# Fitting a minibinder to a helical Phytophthora protein

A helical surface that mixes greasy side chains with charged ones poses an awkward chemical problem. A binder has to cover leucines, methionines and phenylalanines without stranding the neighbouring acids and bases away from water. The target here, a No apical meristem-associated C-terminal domain-containing protein from Phytophthora, presented such a surface to a 93-residue minibinder.

Target sequence: MGGRDPRAKAKSPASESSVTTTYAASKRNQAKQRMDSIDKELKKAEAFHASTGSDMKELLLIFREDAHRRAEAKEKRRRDERDERRAEEKREREEREKVRRDEAALVEARRQQDQEDAK

Starting binder: SDEEVEMLEILIEILEDEEIQELQDEASDLVAEARRKGMDKDSRRAIRRKIRKKGQEIFKLVKEKLKDLDNDIVNEIMRRALLIIFSRIFSRA

Co-folded model of the target and the binder:
Amino acid sequence: MGGRDPRAKAKSPASESSVTTTYAASKRNQAKQRMDSIDKELKKAEAFHASTGSDMKELLLIFREDAHRRAEAKEKRRRDERDERRAEEKREREEREKVRRDEAALVEARRQQDQEDAK
Amino acid sequence: SDEEVEMLEILIEILEDEEIQELQDEASDLVAEARRKGMDKDSRRAIRRKIRKKGQEIFKLVKEKLKDLDNDIVNEIMRRALLIIFSRIFSRA
């Protein structure tokens, strides 16, 4: 039953002996710092865009028009795919109906021939 | 989130691209030139056309780097990249 003896309060971490571990931790910290810096810069750019004049806004309109065109093209492809599926389903239904009508006509023609033969 | 980290990594790659940085620097110099006092209206208009062309070149390069990604990811990365790049150009940051 080891209690919480005060002697277990060593605050100093042992010196780290793994050079590879220290290098990997340093690389991850550098990547996080770069990501944090970019996020801060993005927020500054958003604020600058909100407050600035027309030249930057004009260039950004080119991007917005391209994004709108891509979204519209994607939606058009979805509609065309749906319409093609519906057209294919309709053709399949019409073919089954035609087969059914052809079969009924053959049955009726046989029935009429059988009636003629039975005279 | 993992998607946000992936987007940031792609964004950093775009912002650190040497060809994009060169165009960004050239555009910044043109903006500085267009802002000089004493320049006549026609000369300033000509420089602004050059800046627009540089912006379109930057847009094309960023779009090419994102061509294989899903549209929704492309839109958000493109928005962030162009906001940062154009802000740098016009603020001389």

All structures and binding effects described here are model predictions, not experimental measurements. At each step, a script made substitutions in the binder, and the result was compared with the running best, initially the starting design.

## Step 1: E16K and F59Y

E16, in binder helix 1, formed a salt bridge with target R34, while F59, in helix 3, rested against target F63 and D66. With lysine and tyrosine in their places, the design ranked about the same, and neither was kept. The model could not place this variant reliably, so its contacts were unknown.

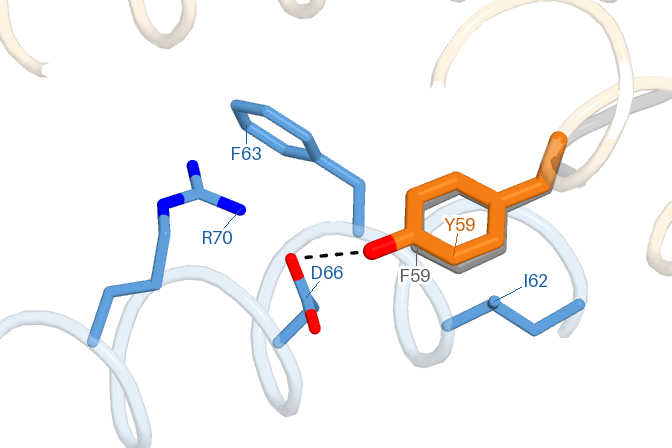
F59Y beside target I62, F63, D66 and R70, with the old side chain in gray, the new one in orange and target residues in blue. Dashes in these pictures mark polar contacts in a single prediction; the discussion ignores those that don't recur across predictions.

## Step 2: I12V and R48L

The binder's I12, in helix 1, lay against target R34, M35 and I38, and its R48, in helix 3, paired with target D55. Substituting valine and leucine made the design rank worse. No dependable pose emerged, though a shorter hydrophobic side chain or a missing charge pair could each have been responsible.

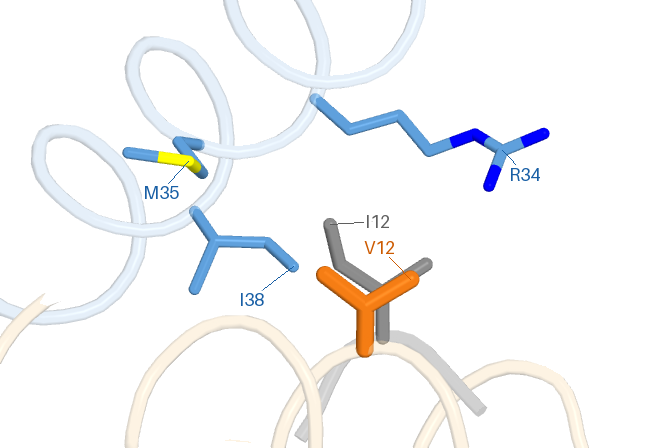
I12V with target R34, M35 and I38.

## Step 3: E16Q and S87W

Glutamine replaced the binder's E16, the partner of target R34, and tryptophan replaced S87, which sat against target A45 from helix 4. The ranking hardly moved, and the starting design stayed. The binding geometry was too uncertain to show where the bulky ring went.

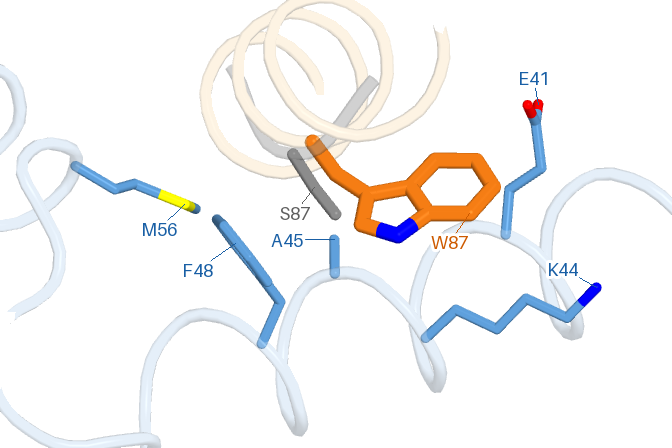
S87W among target E41, K44, A45, F48 and M56.

## Step 4: R52F

R52, in binder helix 3, made a salt bridge with target E58 and leaned on target L59. Phenylalanine there left the ranking essentially unchanged and was not adopted. A ring might trade charge pairing for hydrophobic contact, but there was no trustworthy pose to confirm it.

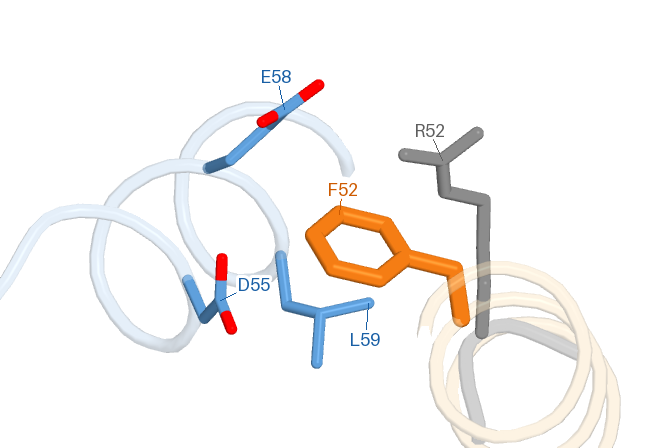
R52F near target D55, E58 and L59.

## Step 5: F59Y and F90Y

Two binder phenylalanines became tyrosines: F59, against target F63 and D66, and F90, which reached from helix 4 to target F48, D55, M56 and L59. The modelled interface improved, and this became the running best.

Both rings kept their neighbours, and Y59 added a hydrogen bond to target D66. Binder F86 gained contact with target F63, while M78 lost it; binder N75 also lost a hydrogen bond to target R70, and L83 its contact with target L42. Tyrosine plausibly suits a greasy patch bordered by an acid, but neither substitution was tested alone, and F59Y had brought no gain alongside E16K.

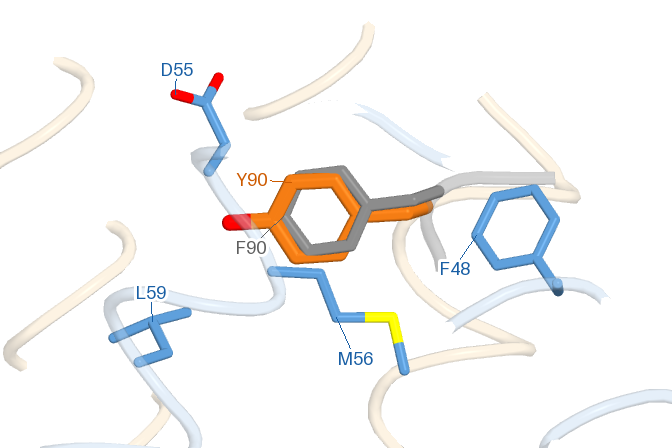
F90Y against target F48, D55, M56 and L59.

## Step 6: L8Y and I84V

The binder's L8, in helix 1, touched target M35, and its I84, in helix 4, touched target E41 and L42. With tyrosine and valine, the design ranked level with the running best and was set aside. Y8 extended to target I38 and D39, hydrogen bonding to the latter, while V84 kept the old contacts. The extra interactions brought no evident benefit.

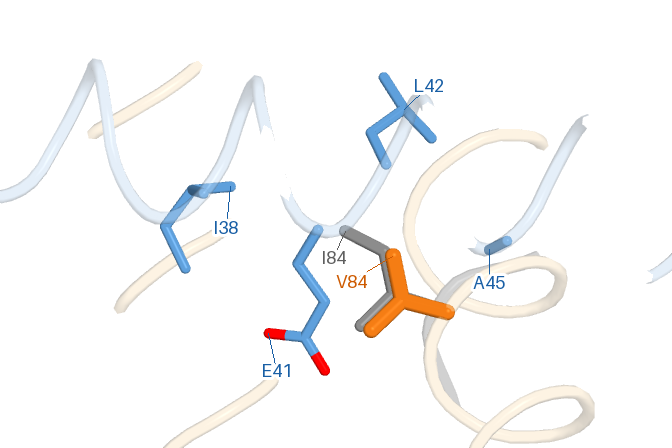
I84V beside target I38, E41, L42 and A45.

## Step 7: L8V and R52K

Valine replaced binder L8, next to target M35, and lysine replaced R52, which now lay along target L59 and I62. The ranking showed no real change, so neither carried forward. V8 still met M35, while K52 only grazed target E58, L59 and I62, suggesting that the arginine's packing was dispensable.

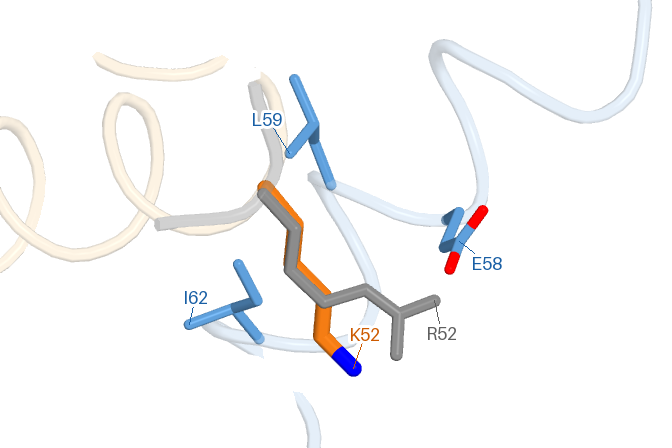
R52K near target E58, L59 and I62.

## Step 8: E16Q

This time the binder's E16, salt-bridged to target R34, became glutamine on its own. The design ranked much as before, and the glutamate stayed. Q16 hydrogen bonded to R34, so a neutral polar partner appeared to serve about as well as a charged one.

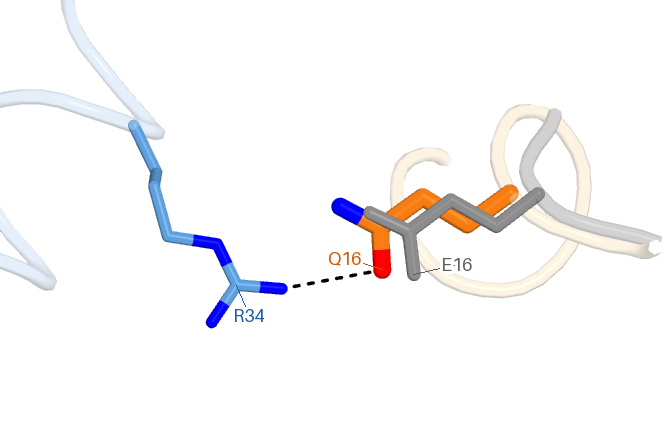
E16Q facing target R34.

## Step 9: R48Y

Binder R48, by now only brushing target D55, was changed to tyrosine. The design ranked worse, and its position on the target could not be established. Both substitutions tried here removed a positive charge and appeared in poorer designs, so attraction to D55 may have mattered even without close contact.

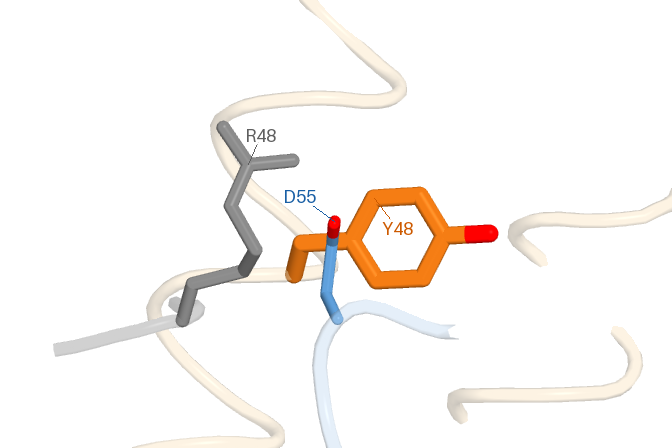
R48Y next to target D55.

## Step 10: Y59F and F86L

Binder Y59, touching target F63 and hydrogen bonded to D66, reverted to phenylalanine. F86, in helix 4 against target M56, L59, L60 and F63, became leucine. The pair ranked worse and gave no reliable pose. Losing the hydroxyl, shrinking a central hydrophobic side chain, or both could explain the decline.

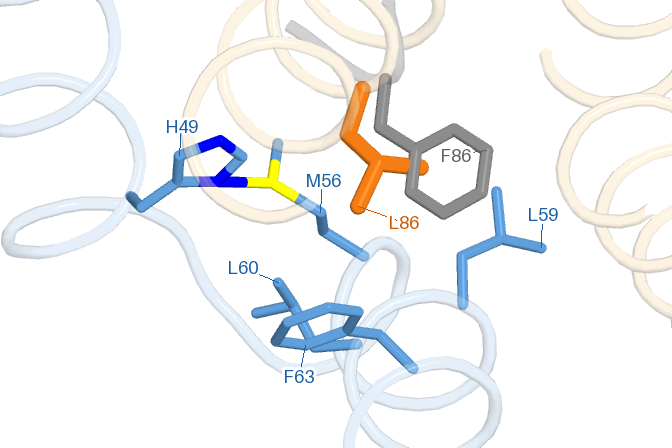
F86L among target H49, M56, L59, L60 and F63.

## Step 11: K63L and N75L

K63, in binder helix 3, formed a salt bridge with target D66, while N75, in helix 4, made only glancing contact with target R70. Both became leucine. The modelled interface improved greatly, giving a new running best.

L63 settled against target R70, and L75 against target A67 and H68. Binder Y59 gained hydrogen bonds to the target backbone at F63 and A67, and the backbone of binder loop residue L69 bonded to target K74. The leucines probably let this end of the binder sit closer, and removing K63 may have relieved the repulsion from R70 suggested by the starting model. Their individual contributions could not be separated.

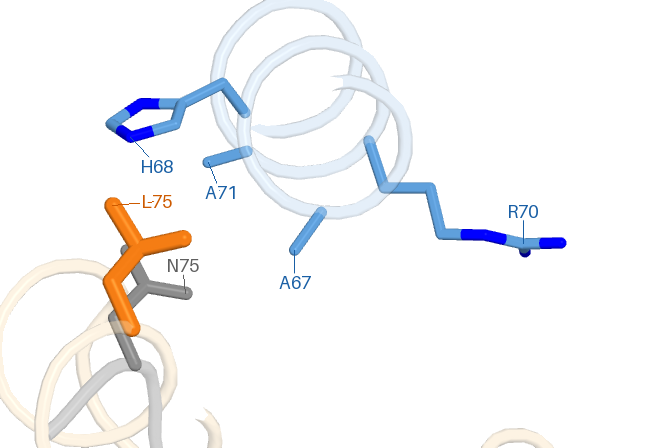
N75L with target A67, H68, R70 and A71.

## Step 12: L63P and L83V

Proline replaced binder L63, which rested on target R70. Valine replaced L83 in helix 4, which touched target L42 and H49 and hydrogen bonded to H49 through its backbone. The modelled interface deteriorated.

P63 had no lasting contact with the target, whereas V83 touched target L42, A45 and E46 and kept the backbone bond. Hydrogen bonds from binder Y59 and N71 to the target backbone at A67 and A71 disappeared. Proline's tendency to disrupt helices is a plausible cause, though valine may have contributed.

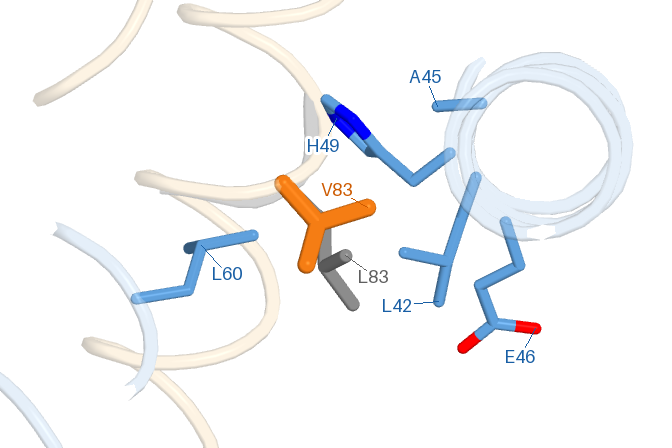
L83V beside target L42, A45, E46, H49 and L60.

## Step 13: I84S

Binder I84, against target E41 and L42, was cut back to serine. The ranking held steady, and isoleucine was retained. S84 scarcely reached the target, but binder L11 picked up contact with target L42, perhaps compensating. As with valine earlier, a smaller side chain seemed tolerable here.

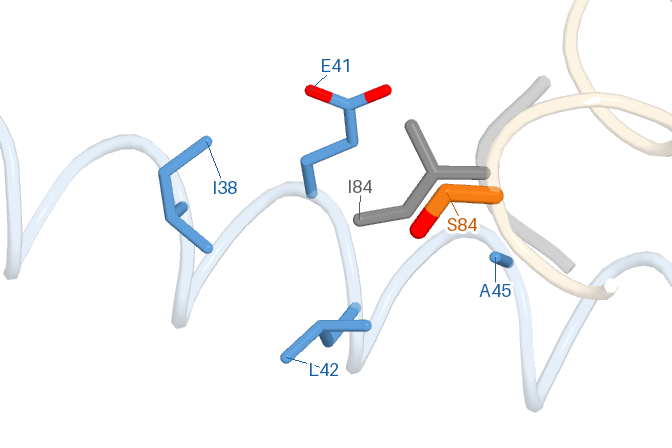
I84S near target I38, E41, L42 and A45.

## Step 14: L83W

Tryptophan took the place of binder L83, beside target L42 and H49. This design ranked worse. W83 reached target A45, E46, H49 and L60 but left L42, and binder L11 and L15 both lost touch with target I38. The large ring may have shifted the binder enough to loosen helix 1.

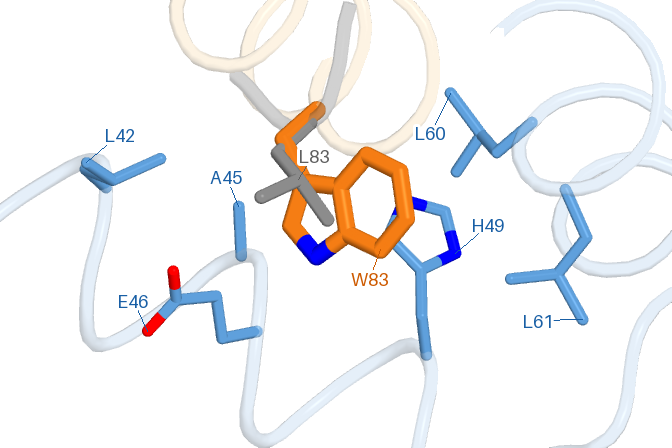
L83W among target L42, A45, E46, H49, L60 and L61.

## Step 15: N71H

N71, in binder helix 4, touched target A71 and hydrogen bonded to its backbone. Histidine made no appreciable difference to the ranking and was not kept. H71 preserved the contact without the hydrogen bond, which suggested that this bond was not essential.

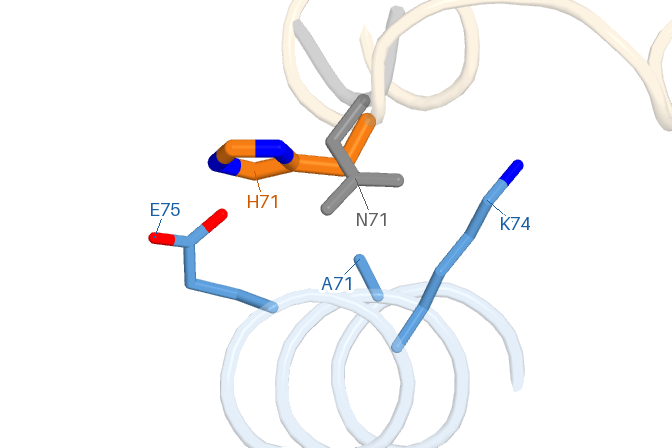
N71H beside target A71, K74 and E75.

## Step 16: G55Q and L69I

Binder G55, in helix 3 and just within reach of target F63, became glutamine. Loop residue L69, whose backbone bonded to target K74, became isoleucine. Together they made the modelled interface deteriorate.

Q55 only skimmed target M56 and L59, and I69 had no stable contact, although binder K67 took over the bond to K74. Binder V5 and L15 lost contact with target M35 and I38, respectively. Added bulk at the glycine or altered branching in the loop might have disturbed the fit.

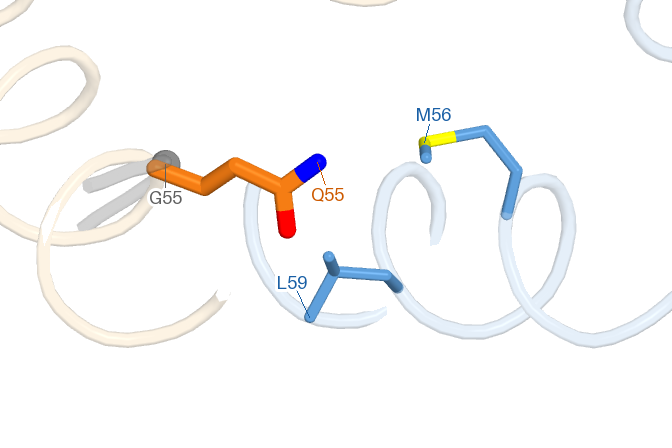
G55Q near target M56 and L59.

## Step 17: I12V and L83F

Binder I12, against target R34 and I38, was shortened to valine, while L83, against target L42 and H49, became phenylalanine. The design ranked worse. V12 no longer reached I38, and F83 met target E46, H49 and L60 but, like tryptophan, left L42. Either change could be responsible, since each echoed an earlier decline.

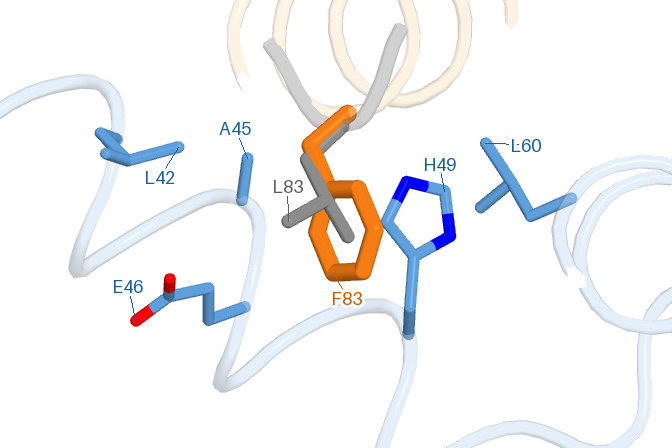
L83F with target L42, A45, E46, H49 and L60.

## Step 18: L8K

Binder L8, lying against target M35, was replaced by lysine. The design ranked better and became the running best. K8 kept the M35 contact and added a salt bridge to target D39, although binder L15 lost contact with target I38.

Lysine offers a hydrocarbon stem for the methionine and a charged tip for the aspartate. That charge probably mattered, since the earlier designs with neutral tyrosine or valine here, each carrying another substitution, had shown no gain.

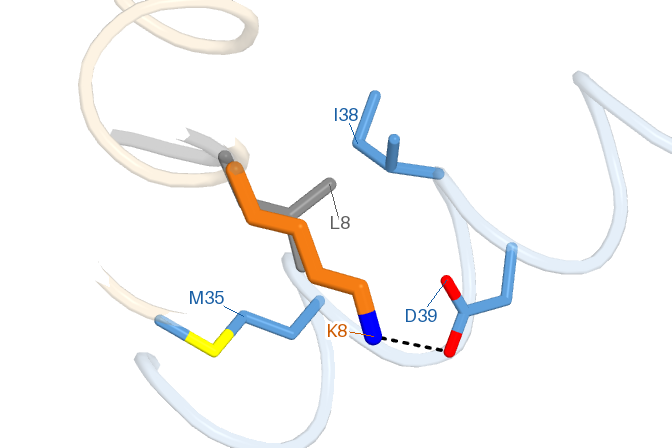
L8K beside target M35, I38 and D39.

## What this target wants from a binder

The best design overall carried L8K, F59Y, K63L, N75L and F90Y. It ranked far better than the start, and its interface was predicted with confidence.

Final binder: SDEEVEMKEILIEILEDEEIQELQDEASDLVAEARRKGMDKDSRRAIRRKIRKKGQEIYKLVLEKLKDLDNDIVLEIMRRALLIIFSRIYSRA

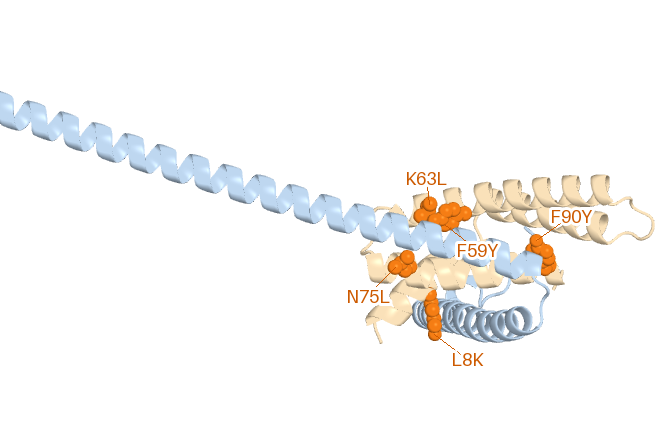
The final complex, with the target in pale blue, the binder in pale orange and side chains that differ from the start as orange spheres.

The predictions favor an aromatic centre, with binder Y59, F86 and Y90 covering the target's hydrophobic stretch from F48 to F63, and the Y59 hydroxyl available to target D66. Beyond it, they favor leucines at binder positions 63 and 75, facing target R70 and the surface from A67 to A71. That pair brought the largest predicted gain.

At the other end, the models favor isoleucine at binder position 12 against target I38, and leucine at 83 near target H49. Positive side chains at binder positions 8 and 48 complement target D39 and D55. Positions 16, 52, 71 and 84 appeared more forgiving.

The predictions argue against tryptophan at binder position 83 and tyrosine at 48. On weaker evidence from paired substitutions, they also discourage proline at 63, valine or phenylalanine at 83, smaller side chains at 12 and 86, and combining glutamine at 55 with isoleucine at 69.